Biochemist: The site on the bacterial addiction module toxin RelE is mostly helical, with hydrophobic side chains lying among charged ones. How can a nanobody cover the former without paying too much to bury the latter?

The target: MDWRVVYFREASGRSPVETFIDGLAIEEKVEITVGIDMLRSHGISLGRPWVAPLGKGLWELRIRSRRQLRILYFLHTEKTFVLLHGFVKKTREVPQSEIQIAARRMKQYLGR

The starting nanobody: DVQLVESGGGLVQPGGSLRLSCAASGRTSSILAMGWFRQAPGKAREFVVAIAGDYIYNDAVSLEGRFTISRDNAKNTVYLQINSLRPEDTAVYYCASSTRYVGRGIKEWSDYGYWGQGTLVTVSS

Modelled complex:
């Protein structure tokens, strides 16, 4: 049984997460594909070190490759994860600015 | 574009072994995953095994560990080793590759954009 994974899309149809992934090196694309597949396969059972909560319904998916990659997401209804924001983490903690981007997109997805 | 050519199919006895090959050519540096699928007569296409980076994806419980994927990067070739063959393994075996990720996953045939023509494996009863 698989969970659904959906990419947040702007009004133009563009997905910021897809755009982020498209800019990665091939090795990073492979590792992030594996990470997304783990989320799809395990759903809410997926735990550390793959995921961690960020508060207010937001979560981070952690992809360790040559760089520390993050995808911020939330659980929507009907077993659906919505991927909101991707970035390269260069600090110990997820910067508040990255969280704010994901939070804004979650609000947009849920009804603006 | 990526082209895939399978080889190694044929007629085998139950309990026997067979090794299938899939040679990739074209834009092979863009390949994210390589996988094997099979389709028995009258059945839906079924995932067998795939490799992405250092990760192997399989249904070991349902296939009882009889199917093993390996890769030769110098030849851009993946292999499917099939051991302890049974009549129910009779199928056309397809090699497939993905150069992008999509929402359904590595075990889903719809996530693979490039396919070989298939090679028939027949296990006599």
């Amino acid at each position: 049984m698989d969970w659904r994974v959906v990419y947040f899309r702007e009004a133009s149809g563009r997905s910021p997460v897809e755009t982020f992934i498209d800019g990665l090196a091939i090795e990073e694309k492979v590792e992030i594909t594996v990470g997304i597949d783990m989320l799809r396969s395990h759903g809410i059972s997926l735990g550390r070190p793959w995921v961690a909560p960020l508060g207010k319904g937001l979560w981070e998916l952690r992809i360790r490759s040559r760089r520390q990659l993050r995808i911020l997401y939330f659980l929507h209804t009907e077993k659906t994860f919505v991927l909101l924001h991707g970035f390269v983490k260069k600090t110990r903690e997820v910067p508040q600015s990255e969280i704010q981007i994901a939070a804004r997109r979650m609000k947009q997805y849920l009804g603006r | 574009d990526v082209q895939l050519v399978e080889s190694g199919g044929g007629l085998v006895q139950p309990g026997g072994s067979l090794r299938l090959s899939c040679a990739a050519s074209g834009r092979t540096s863009s390949i994210l995953a390589m996988g094997w699928f099979r389709q028995a007569p009258g059945k839906a296409r079924e995932f067998v095994v795939a490799i992405a980076g250092d990760y192997i994806y399989n249904d070991a419980v349902s296939l009882e560990g009889r199917f093993t994927i390996s890769r030769d990067n110098a030849k851009n070739t993946v292999y499917l080793q099939i051991n302890s063959l049974r009549p129910e393994d009779t199928a056309v075996y397809y090699c497939a590759s993905s150069t992008r990720y999509v929402g359904r996953g590595i075990k889903e045939w719809s996530d693979y954009g490039y396919w070989g023509q298939g090679t028939l494996v027949t296990v006599s009863s």

Structural biologist: That depends on which side chains its loops present. All structures and outcomes here are computed predictions about the interface, not measurements. Numbering runs sequentially along each chain, without an antibody scheme.

Biochemist: What happens with Y55->L in CDR2 and R104->Q in CDR3?

Structural biologist: The pair is predicted to destabilize the complex. The binder's Y55 rests on target V34, while R104 only grazes target R40. The variant has no reliable pose, so the cause is unclear, and the starting design remains the template.

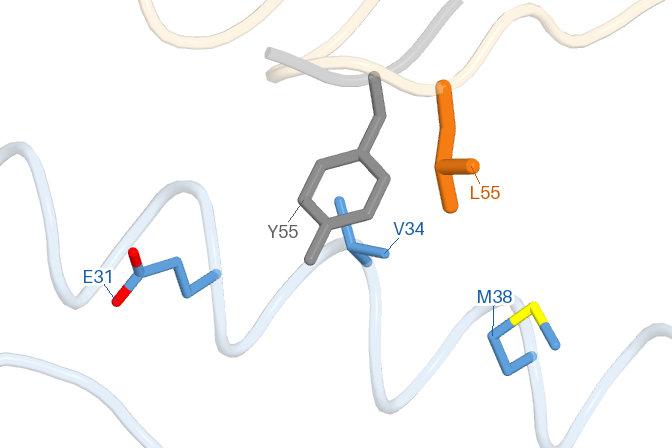
Y55->L near target E31, V34 and M38, with the old side chain gray, the new one orange and target residues blue. Throughout, dashed lines are the polar contacts of just the one model drawn; a bond that most other predictions lack is treated as absent in the text.

Biochemist: And A52->L in CDR2 with G103->P in CDR3?

Structural biologist: A large predicted gain, making this the template. Alanine hardly reaches target V30, whereas leucine covers V30 and T33. Proline keeps the backbone hydrogen bond to target R40 and may stiffen the loop. Binder Y55 gains contact with target V30 and E31, though binder I106 loses its hold on T33 and D37. Either substitution could be responsible.

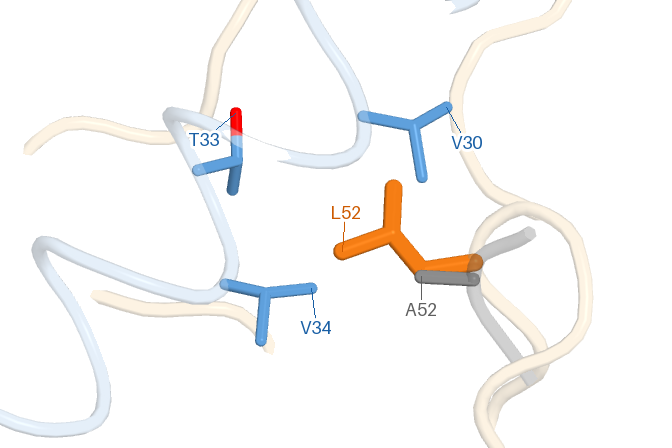
A52->L beside target V30, T33 and V34.

Biochemist: What about Y55->G and Y57->I, both in CDR2?

Structural biologist: Predicted affinity falls sharply, and the model finds no convincing pose. The template's Y55 lies across target V30, E31 and V34 and hydrogen-bonds to E31, while Y57 only brushes V34 and D37. Losing the ring at 55 is probably the greater cost.

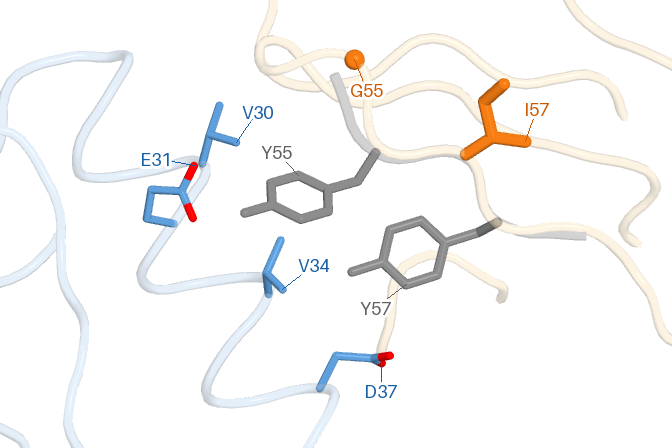
Y55->G and Y57->I laid onto the template's pose, with target V30, E31, V34 and D37.

Biochemist: Suppose we take L52->G with Y101->E in CDR3.

Structural biologist: That design is far less likely to bind, by the model, and its placement is uncertain. Glycine removes the leucine covering target V30 and T33. Glutamate replaces a ring that sits against target Y7, E18 and I21, and its charge could repel E18.

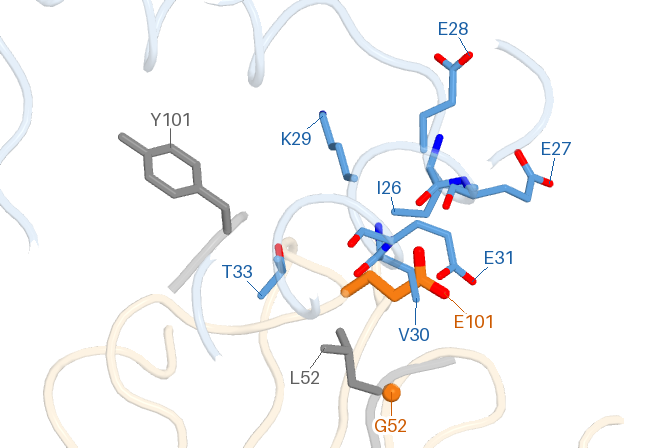
Y101->E and L52->G laid onto the template's pose, with the target stretch I26 to E31 and T33.

Biochemist: How does L32->A in CDR1 fare with Y55->Q?

Structural biologist: It brings a large predicted loss, with no dependable pose. Binder L32 nestles against target I26, K29 and V30, next to the surface Y55 covers. Both replacements offer less nonpolar area, which may explain it.

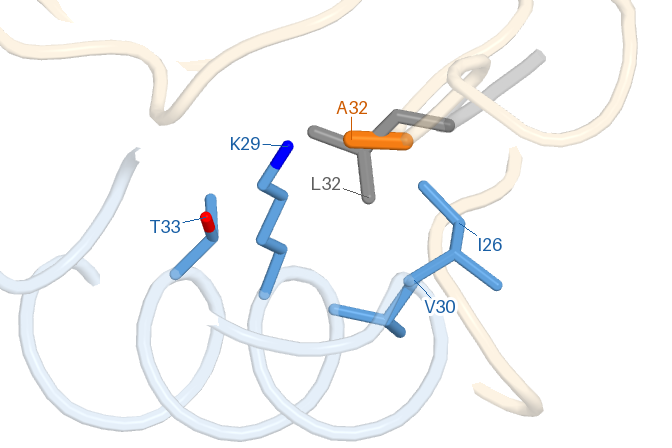
L32->A near target I26, K29, V30 and T33.

Biochemist: And V102->P alone, in CDR3?

Structural biologist: It is predicted to stabilize the complex, and joins the template. Valine only skims target T33 and R40, whereas proline settles against T33. Consecutive prolines may also hold the loop in a suitable shape.

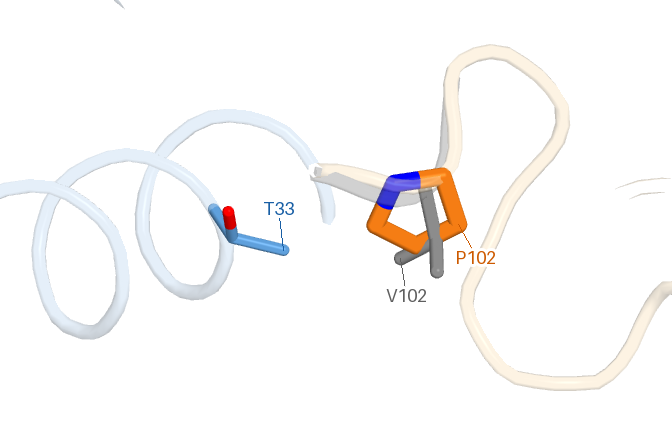
V102->P beside target T33.

Biochemist: What do Y101->F and R104->G do?

Structural biologist: Predicted affinity rises, and both are carried forward. Without the hydroxyl, the ring gives up its hydrogen bond to target E18 but keeps Y7 and I21 and adds T33 and I36, a largely nonpolar setting. Binder P103 now meets target E18 and forms a backbone hydrogen bond to Y7. Position 104 stays marginal, although removing a positive charge near target R40 might also help.

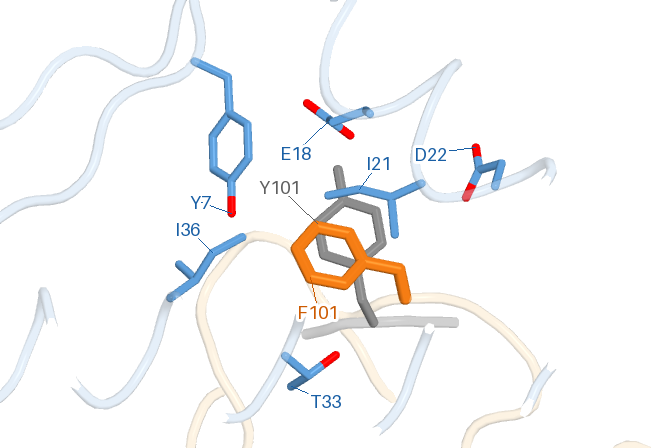
Y101->F among target Y7, E18, I21, D22, T33 and I36.

Biochemist: Next, L52->I with Y57->D?

Structural biologist: A predicted loss. The template's Y57 leans on target D37, and aspartate puts a like charge there, probably causing repulsion. Isoleucine keeps target V30 but trades T33 for V34, while binder Y55 shifts from V30 and E31 toward D37 and M38.

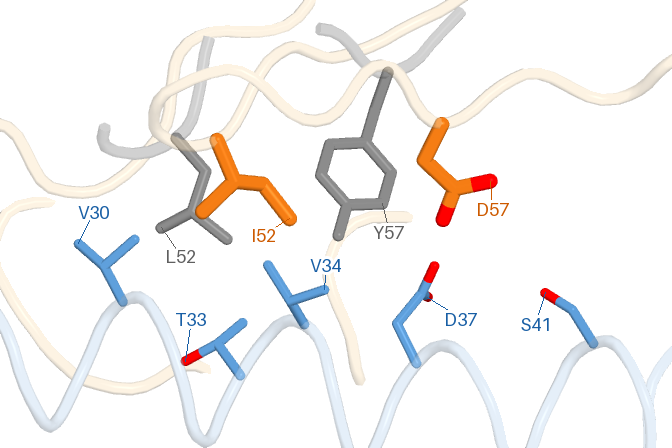
L52->I and Y57->D with target V30, T33, V34, D37 and S41.

Biochemist: What about S29->I in CDR1?

Structural biologist: It is predicted to destabilize the complex greatly, leaving no trustworthy pose. The serine makes only glancing contact with target I26, so the contacts don't explain this.

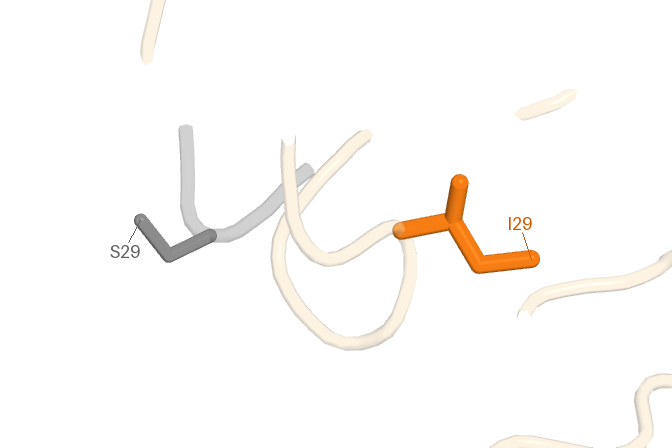
S29->I laid onto the template's pose, with no target residue close enough to draw.

Biochemist: And L32->P in the same loop?

Structural biologist: Predicted affinity drops steeply, and the pose is again unresolved. The template's leucine lies against target K29 and V30. Like alanine, proline probably lacks the reach, and it may distort the loop too.

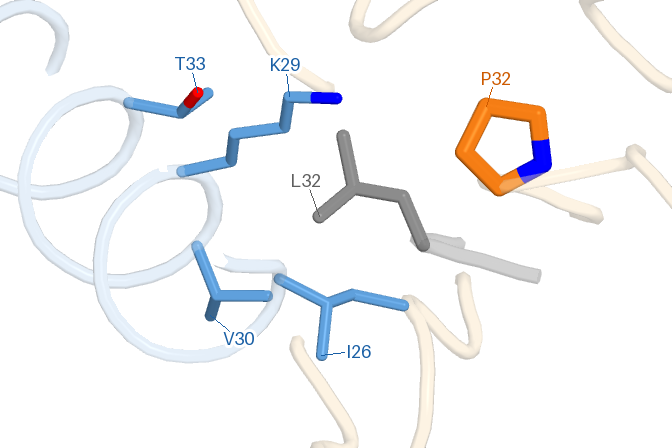
L32->P near target I26, K29, V30 and T33.

Biochemist: How about S98->T and I106->V, both in CDR3?

Structural biologist: This design is more likely to bind, by the model, and becomes the template. Position 98 has no consistent target contact either way, and 106 exchanges a light touch on target D37 for one on T33. Those contacts offer little explanation.

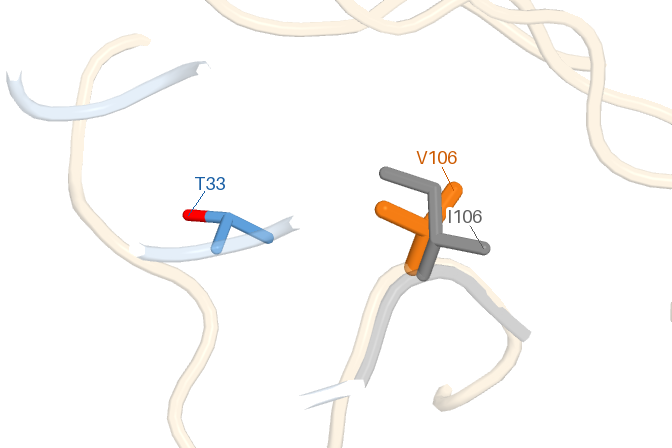
I106->V near target T33.

Biochemist: Then T99->S with P102->V?

Structural biologist: Predicted affinity falls. Position 99 just grazes target K29 with either residue, but valine at 102 loses the packing on target T33. That fits the earlier gain from proline there.

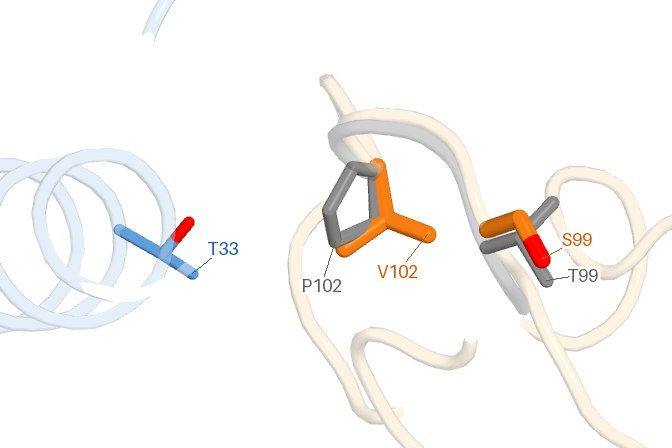
P102->V and T99->S with target T33.

Biochemist: What follows from F101->Y and P103->G?

Structural biologist: A large predicted loss. Tyrosine gains a hydrogen bond to target R40 but leaves I21. Glycine keeps its backbone bond to R40 yet loses proline's contacts with Y7 and E18. Binder Y55 also slips off target V30 and E31, suggesting that this loop helps seat the whole nanobody.

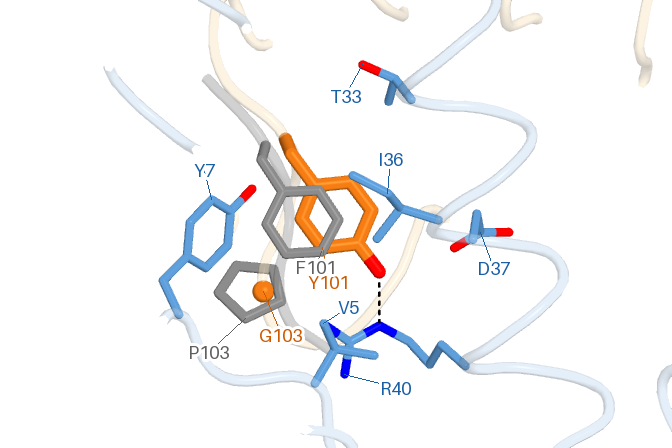
F101->Y and P103->G, with the old binder laid onto the new pose, near target V5, Y7, T33, I36, D37 and R40.

Biochemist: And Y55->T with R100->K in CDR3?

Structural biologist: They are predicted to destabilize the complex. Threonine retains only a faint contact with target V34, losing V30 and E31. Lysine keeps the positive charge but not arginine's salt bridge to target D22.

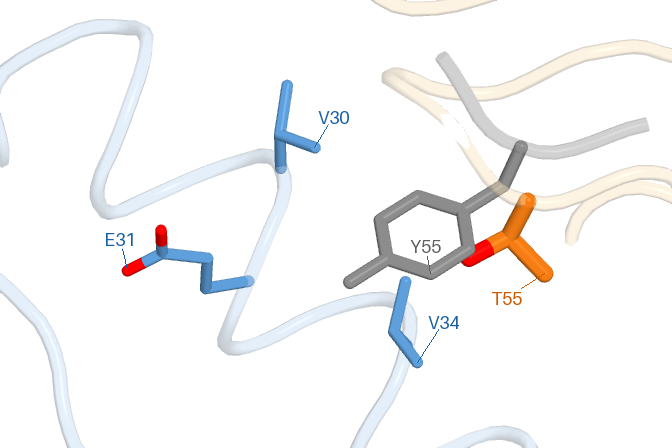
Y55->T near target V30, E31 and V34.

Biochemist: What about Y55->N with G105->R in CDR3?

Structural biologist: The design is much less likely to bind, by the model, and has no credible pose. Asparagine is probably too small and polar to stand in for the ring. Binder G105 sits near target R40, so arginine could add crowding and repulsion.

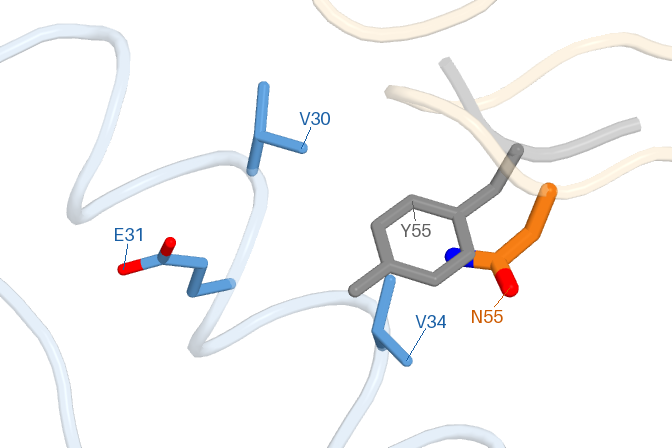
Y55->N near target V30, E31 and V34.

Biochemist: And S30->N in CDR1 with R100->N?

Structural biologist: Predicted affinity is essentially unchanged, so the template stays. Position 30 brushes target I26 either way, and the salt bridge to target D22 disappears. That bridge therefore seems dispensable, which points to Y55->T as the likelier cause of the loss seen with R100->K.

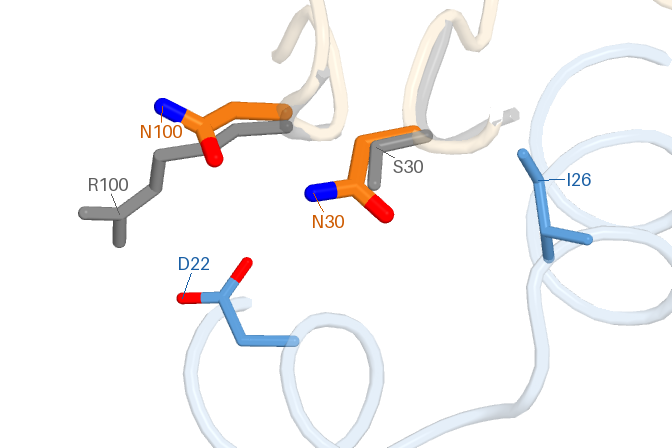
S30->N and R100->N with target D22 and I26.

Biochemist: Which design is best overall?

Structural biologist: The one carrying A52->L, S98->T, Y101->F, V102->P, G103->P, R104->G and I106->V. It has a confidently modelled interface and a large predicted gain over the start.

Its sequence: DVQLVESGGGLVQPGGSLRLSCAASGRTSSILAMGWFRQAPGKAREFVVAILGDYIYNDAVSLEGRFTISRDNAKNTVYLQINSLRPEDTAVYYCASTTRFPPGGVKEWSDYGYWGQGTLVTVSS

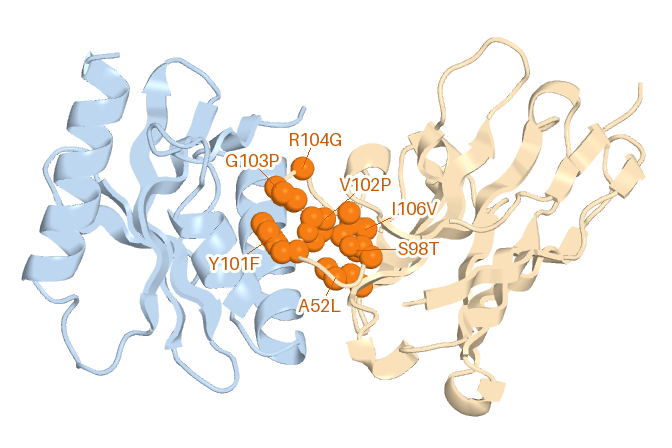
The whole final complex, with the target pale blue, the binder pale orange and side chains that differ from the start as orange spheres.

Biochemist: So what does this target want from a binder?

Structural biologist: The predictions favor hydrophobic cover along its helical face: binder leucines at 32 and 52 around target V30, and tyrosine at 55 spanning V30, E31 and V34. In CDR3 they favor phenylalanine at 101 against target Y7, I21, T33 and I36, proline at 102 on T33, and proline at 103 with backbone hydrogen bonds to Y7 and R40.

They disfavor shrinking those side chains, placing acids near target E18 or D37, and putting isoleucine at 29 or proline at 32. Most substitutions come in pairs, so individual preferences are tentative, but close packing appears to matter more than the salt bridge to D22.